# A minibinder against an exonuclease domain-containing protein, one substitution at a time

Our starting design is an 82-residue minibinder that lays its strands and loops across an exonuclease domain-containing protein from Acetobacteraceae.

Here is the binder: MILKLFSDEEIQKLQDIAYDWLAENSPDFEAGNDLKGLAVSLFQLDGKQYTVLDLSVNGEPAPTAVAFDEQNKVVGEIIEDN

And here is the target: MSILFFDTETTGLAKPGLPTGHEDQPHCVQLAAILTDDQGREEGCVNVIIRPDGWTVPDGAAAVHGITTEKAARYGIREQVASVLFYDLTSRADLLVAHNIQFDRQIVATMYARAKRAEWKLPEAQFCTMEAATPLVNLPPTPRMRAAGIIKPKAPKLEECIRHFYGETLEGAHDALVDVRACARIYFEMKRMGEAA

Here is the predicted structure of the unmutated complex.
């Protein structure tokens, strides 16, 4: 069994109410993925910056992940090349995993649609580490959640999961490769606990 | 694997190797083409690391990128659906 973990840094938030590939959907700026066996041994890896083509990285997004338009233009590969590398890894995977996978799979689907590969499919079997970790990390609802009558736990950020499971600070958060490796670490932790596939 | 940012000099070295390989091995590549390395990424599979060079030919994005092994030997092309 091979498992693909992935993470994206973007120009903004995915818009679930808009069609895949819509011009207002965000662009992927960095794409990282690791392919592992069912023991967590790495079998493949991609970590790429994507070169802007008619778009820019907003300053607010760059403040979060450190990738400016200038850096992406200087060091990024074409989106089509990144899509081919990522698709090859997905074709080898039995399970797709991300922290908040609904977000990242929409970013990839938009990337595929813009590359004229809308027929390219992600693995059917998928797992969200954020959803699985929510009851385990058990963060109190925020004041805003309570005001809205929501009493269930807050969905944990990846760094909150790392602190909960290991008592550690996630060094280099918001680098896609750092984040994807942290995602894999908590996945296998939850698998040992019987809380993951 | 870490994100490595390649200098223009490093890209130029890979570009020259790719030129010689494409001129010999690619049926659509002609000697005298203006090949230019645009960017490089790293890709790992089955315990091996590959360097992937994104290219232009005669000022246009090439239909392929070129992959190198750890000894900078070309192992093949990454084809954009052809």
């Amino acid at each position: 069994m091979s498992i693909l973990f992935f993470d994206t840094e973007t120009t903004g938030l995915a818009k679930p109410g808009l069609p895949t590939g819509h011009e207002d959907q965000p662009h992927c700026v960095q794409l990282a993925a690791i392919l592992t066996d069912d023991q967590g041994r790495e079998e493949g890896c991609v970590n790429v910056i994507i070169r802007p083509d008619g778009w820019t990285v907003p300053d607010g997004a760059a403040a979060v992940h450190g990738i400016t338009t200038e850096k992406a233009a200087r060091y990024g590969i074409r989106e089509q090349v990144a899509s081919v590398l990522f698709y090859d890894l997905t074709s080898r995977a039995d399970l797709l995993v991300a922290h908040n996978i609904q977000f990242d799979r929409q970013i990839v689907a938009t990337m595929y649609a813009r590359a004229k590969r809308a027929e390219w499919k992600l693995p059917e079997a998928q797992f969200c580490t954020m959803e699985a970790a929510t009851p385990l990390v058990n963060l109190p609802p925020t004041p805003r959640m309570r005001a809205a009558g929501i009493i269930k736990p807050k969905a944990p950020k990846l760094e909150e999961c790392i602190r909960h499971f290991y008592g550690e600070t996630l060094e280099g958060a918001h680098d896609a490769l750092v984040d994807v490796r942290a995602c894999a670490r908590i996945y296998f932790e939850m698998k040992r606990m019987g809380e993951a596939a | 694997m870490i994100l490595k940012l390649f200098s223009d000099e490093e890209i130029q070295k890979l570009q020259d190797i790719a030129y010689d390989w494409l001129a010999e091995n690619s049926p659509d590549f002609e000697a005298g083409n203006d090949l230019k390395g645009l960017a490089v990424s790293l890709f790992q599979l089955d315990g091996k690391q590959y360097t992937v060079l994104d290219l232009s030919v005669n000022g246009e994005p090439a239909p392929t990128a070129v992959a190198f092994d750890e000894q900078n030997k070309v192992v093949g092309e990454i084809i954009e659906d052809n």

The binder's first strand runs alongside a target strand, with backbone hydrogen bonds from its Q44 and D46 to target C45 and E43. Binder F43, V52, A65 and I78 cover a hydrophobic helix face made of target V81, V84, L85 and L89. Elsewhere, binder D8, D54 and E80 form salt bridges with target arginines.

Every structure and binding outcome here is a computer prediction, with nothing measured. Each step makes one substitution in the best design so far, which we'll call the template.

## F6I

Now, when it comes to F6I, predicted binding stays about where it was. This loop phenylalanine only brushes target Y75, and isoleucine finds no lasting contact. Binder M1 also slips off target V46, apparently at little cost. We keep F6.

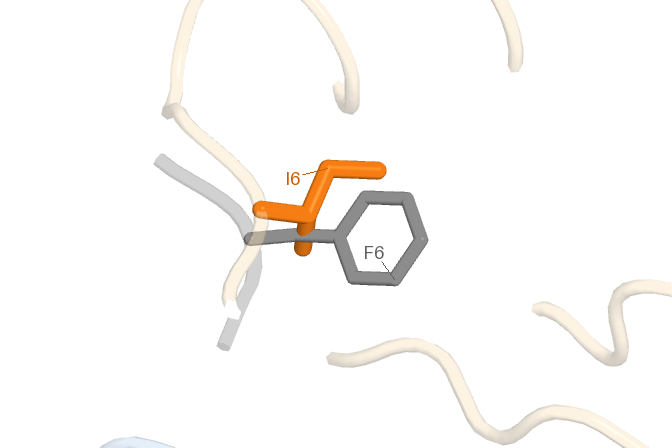
F6I, with the old side chain gray and the new one orange; target residues, blue in these close-ups, are too distant to appear here. Throughout, dashed lines are the polar contacts of just the one model drawn; a bond that most other predictions lack is treated as absent in the text.

## F43I

If the binder undergoes F43I, its complex is predicted to form far less readily. F43, on the first strand, nestles against target V46, L85 and L89. With isoleucine, the binder cannot be placed reliably, so perhaps a shorter, branched side chain fails to fill the ring's space.

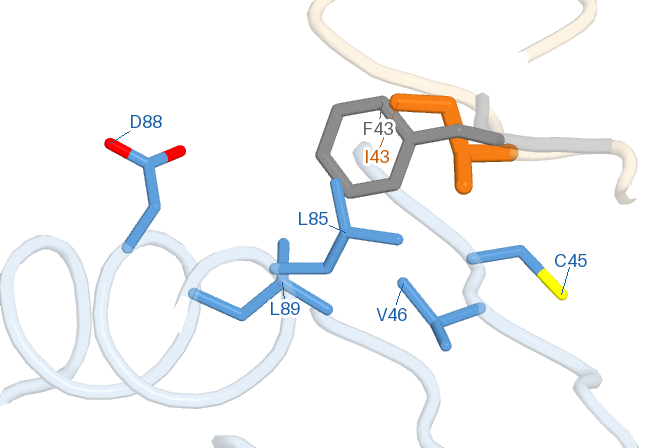
F43I beside target C45, V46, L85, D88 and L89.

## A39E

With A39E, the binder's predicted affinity falls sharply. This first-strand alanine rests on target I77, and the glutamate variant has no dependable bound structure. A long, charged side chain probably fits badly against that hydrophobic neighbour.

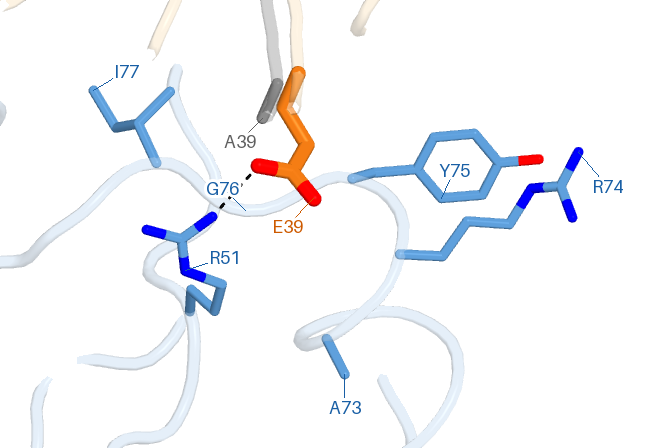
A39E with target R51 and the stretch from A73 to I77.

## L3K

What L3K does to predicted binding is greatly reduce it. L3, in the binder's opening loop, lies against target I49, while the lysine variant settles into no convincing position. The likely problem is a charge where a nonpolar contact belongs.

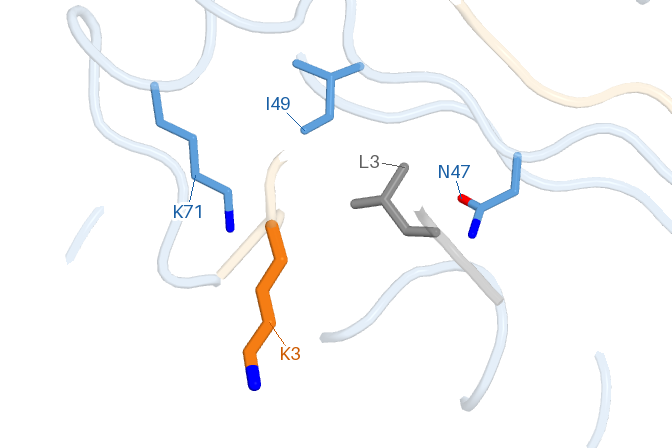
L3K, overlaid on the template's pose, with target N47, I49 and K71.

## F43L

For the modelled complex, F43L is a strongly affinity-reducing change. Without the ring against target V46, L85 and L89, the binder's placement again becomes uncertain. Leucine and isoleucine are both greasy, so this site seems to need phenylalanine's size and flat shape as well.

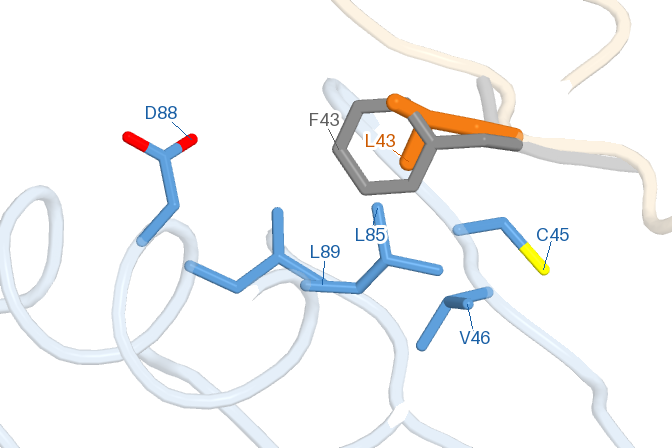
F43L among target C45, V46, L85, D88 and L89.

## E80V

When it comes to E80V, predicted binding gets far better. The loop glutamate forms a salt bridge with target R78 and leans on target Q80. Valine gives up the bridge, keeps Q80 and adds target V81. Extending the hydrophobic cover of that helix is plausibly worth more than an ion pair competing with water. This variant becomes the template.

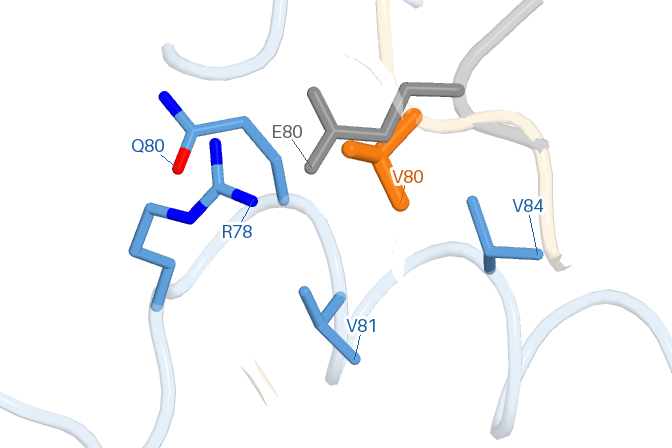
E80V with target R78, Q80, V81 and V84.

## A62D

If the binder takes on A62D, we expect its complex to form less readily. This loop residue hydrogen-bonds to target R78 through its backbone, both before and after. Aspartate gains no salt bridge, and the unchanged contact leaves the loss unexplained.

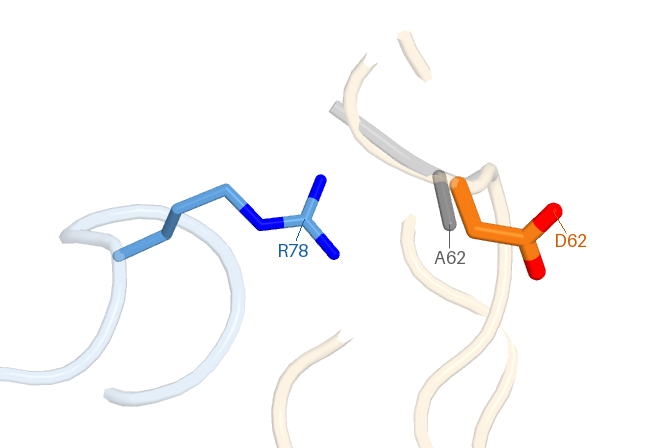
A62D next to target R78.

## F43N

Modify the binder through F43N, and its computed affinity falls. Small, polar asparagine only grazes target C45, V46, V48 and L85, where the ring sat firmly. Binder Q44 also loses its packing against target C45, and binder V52 against target L85, suggesting that F43 helps seat its neighbours.

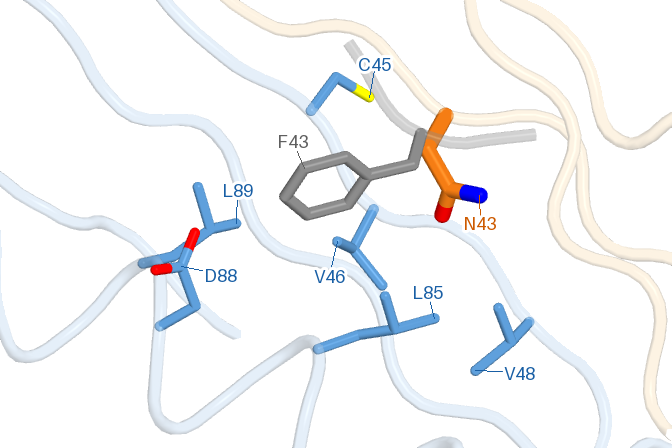
F43N with target C45, V46, V48, L85, D88 and L89.

## T64D

What T64D does, relative to the template, is reduce predicted binding. Either residue at this third-strand position hardly reaches target R78, so the contacts offer no explanation. One possibility is that aspartate suits a strand less well than threonine does.

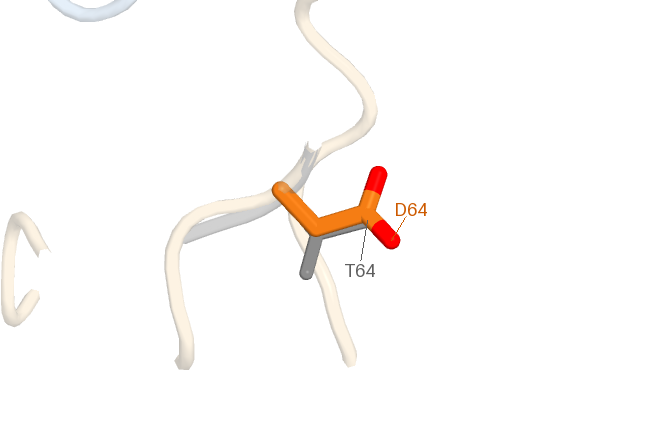
T64D, with no target residue near enough to draw.

## V52W

For the bound pair, V52W is predicted to cost a great deal of affinity. On the second strand, tryptophan still meets target L85, as valine does. But packing is lost between binder Q44 and target C45, and between binder D54 and target I77. The big ring may be wedging the surfaces apart.

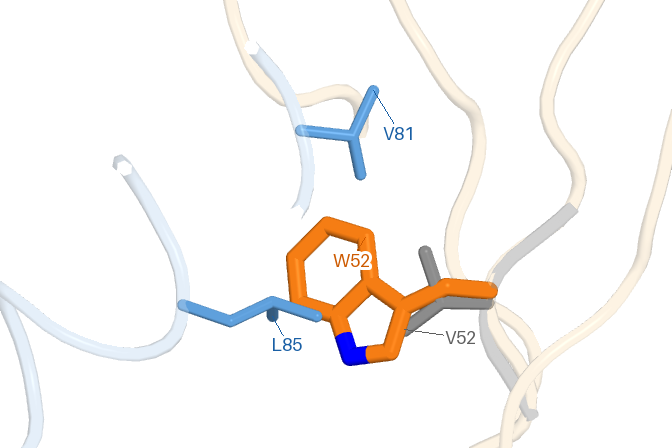
V52W beside target V81 and L85.

## D54R

Now, with D54R, predicted binding gets far worse. From the second strand, D54 sits against target I77 and R78, hydrogen-bonds to the R78 backbone and pairs with its charge. The arginine variant yields no trustworthy complex, plausibly because positive now faces positive.

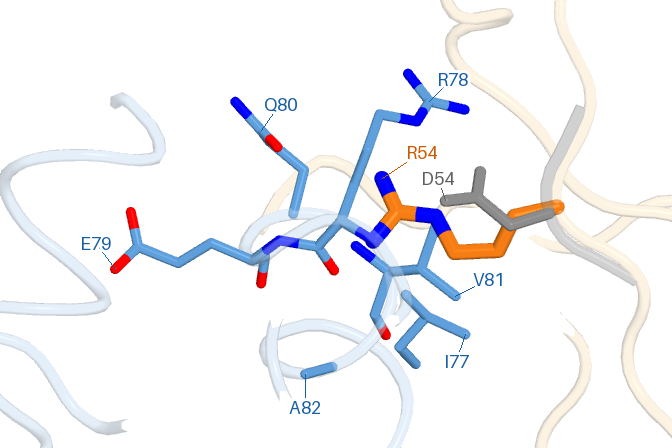
D54R, overlaid on the template's pose, with target residues I77 through A82.

## L45W

If the binder undergoes L45W, the modelled complex forms much less readily. This first-strand leucine rests against target R92, and tryptophan additionally reaches target L35, E43 and G44. So touching more residues need not help. The contacts don't account for the drop, though crowding beside the paired strands is possible.

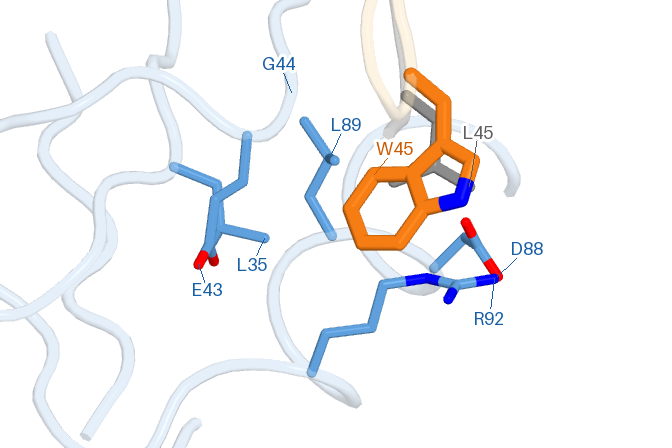
L45W with target L35, E43, G44, D88, L89 and R92.

## L55A

Through L55A the binder is trimmed, and its predicted affinity holds about steady. Leucine and alanine alike only skim target R78 from the second strand, while binder D54 picks up target V81. Leucine's bulk looks dispensable, but with no clear gain the template stays as it is.

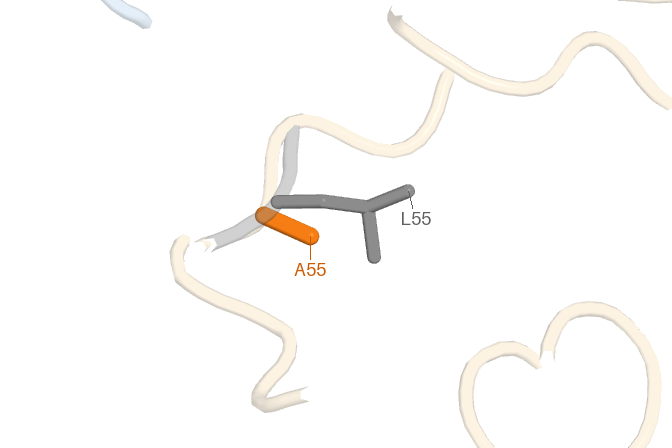
L55A, with no target residue within drawing range.

## A65L

What A65L does to computed binding is cut it severely. Both side chains meet target V81 from the third strand, but with leucine, binder V52 leaves target L85 and binder I78 leaves target V84. As with V52W, extra bulk seems to lift the sheet off the helix.

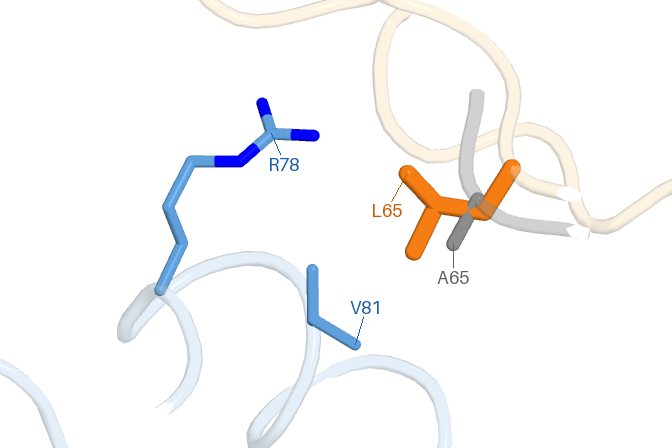
A65L near target R78 and V81.

## L55I

For the binder in complex, L55I is a predicted affinity-enhancing change. Isoleucine still scarcely meets target R78, but binder V80 now reaches target V84. Since alanine is tolerated here, the benefit is probably indirect: β-branched isoleucine favors strands and may steady the sheet. We carry L55I forward alongside E80V.

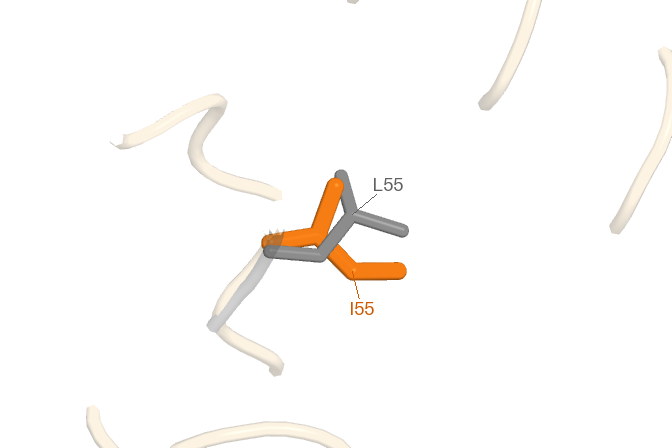
L55I, with no target residue close enough to show.

## L5F

When it comes to L5F, predicted binding stays roughly level. The loop leucine lies on target Y75, and phenylalanine adds target I49 and K71. This edge apparently accepts a larger hydrophobe without rewarding it, so we keep L5.

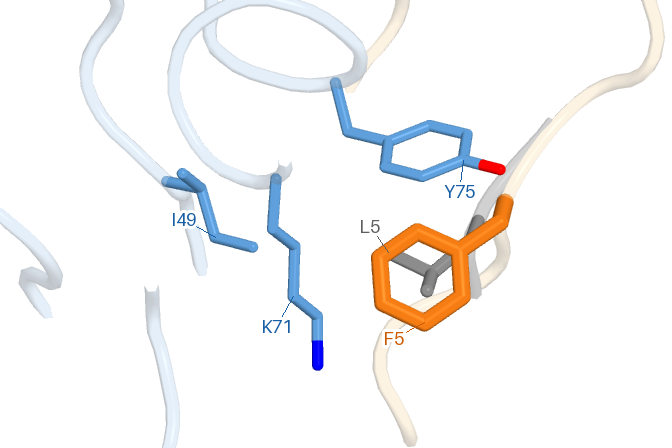
L5F with target I49, K71 and Y75.

## L3M

If the binder undergoes L3M, its complex is expected to form about as readily. L3 now touches target N47 and I49, and methionine adds target Q30 and V48. Elsewhere, binder N82 gains packing against target K116, while the backbone of binder V80 loses a hydrogen bond to target R117. Unlike lysine, methionine keeps the site nonpolar, which may be enough. The template retains L3.

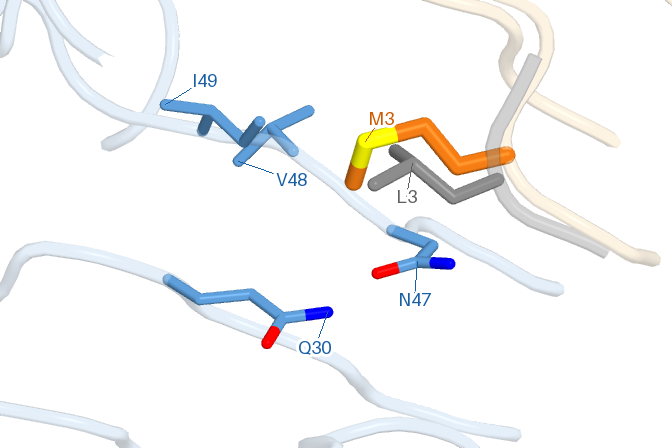
L3M with target Q30, N47, V48 and I49.

## V40A

With V40A, the binder's predicted affinity rises. Either side chain at this first-strand position makes only glancing contact with target Y75 and I77, but binder L5 now reaches target K71. A smaller residue may let the nearby structure settle, though the contacts don't establish that. V40A joins the template.

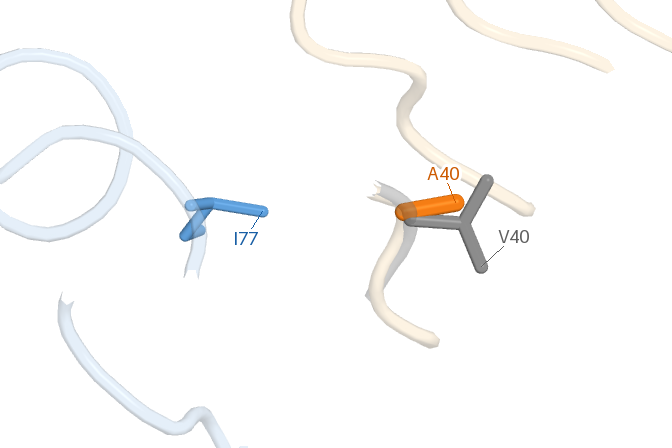
V40A beside target I77.

## E80V, L55I and V40A together

The best design overall carries these three substitutions. It is predicted to bind far better than the start, with a confidently modelled interface.

Here is its sequence: MILKLFSDEEIQKLQDIAYDWLAENSPDFEAGNDLKGLAASLFQLDGKQYTVLDISVNGEPAPTAVAFDEQNKVVGEIIVDN

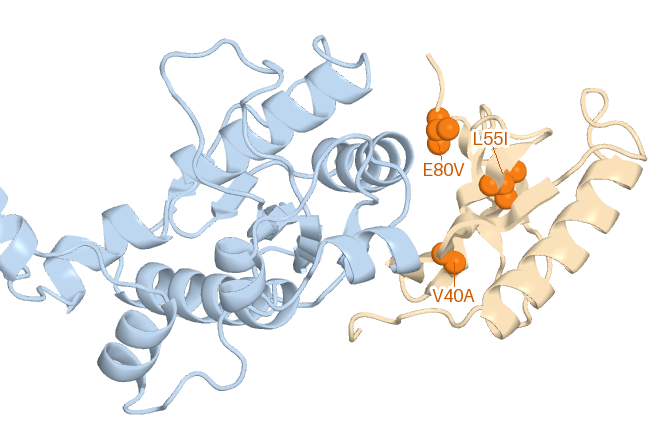
The whole final complex, with the target pale blue, the binder pale orange, and the side chains changed by V40A, L55I and E80V as orange spheres.

So what does this target want? The predictions favor a binder that pairs its backbone with target E43 and C45 and fits a hydrophobic sheet closely over target V81, V84, L85 and L89. On the binder, that means an aromatic F43, compact side chains at 52 and 65, I78 against the helix, and valine in preference to glutamate at 80. Around that core, they favor an acidic D54 facing target R78, a small A39 on target I77, leucine at 45 against target R92, and nonpolar residues at 3 and 5. Just off the interface, they prefer isoleucine at binder position 55 and alanine at 40.

The same predictions argue against charge at binder positions 3 and 39, a positive residue at 54, and aspartate at 62 or 64. They also warn against losing the ring at 43 or adding bulk at 45, 52 or 65, where the surfaces already seem to fit.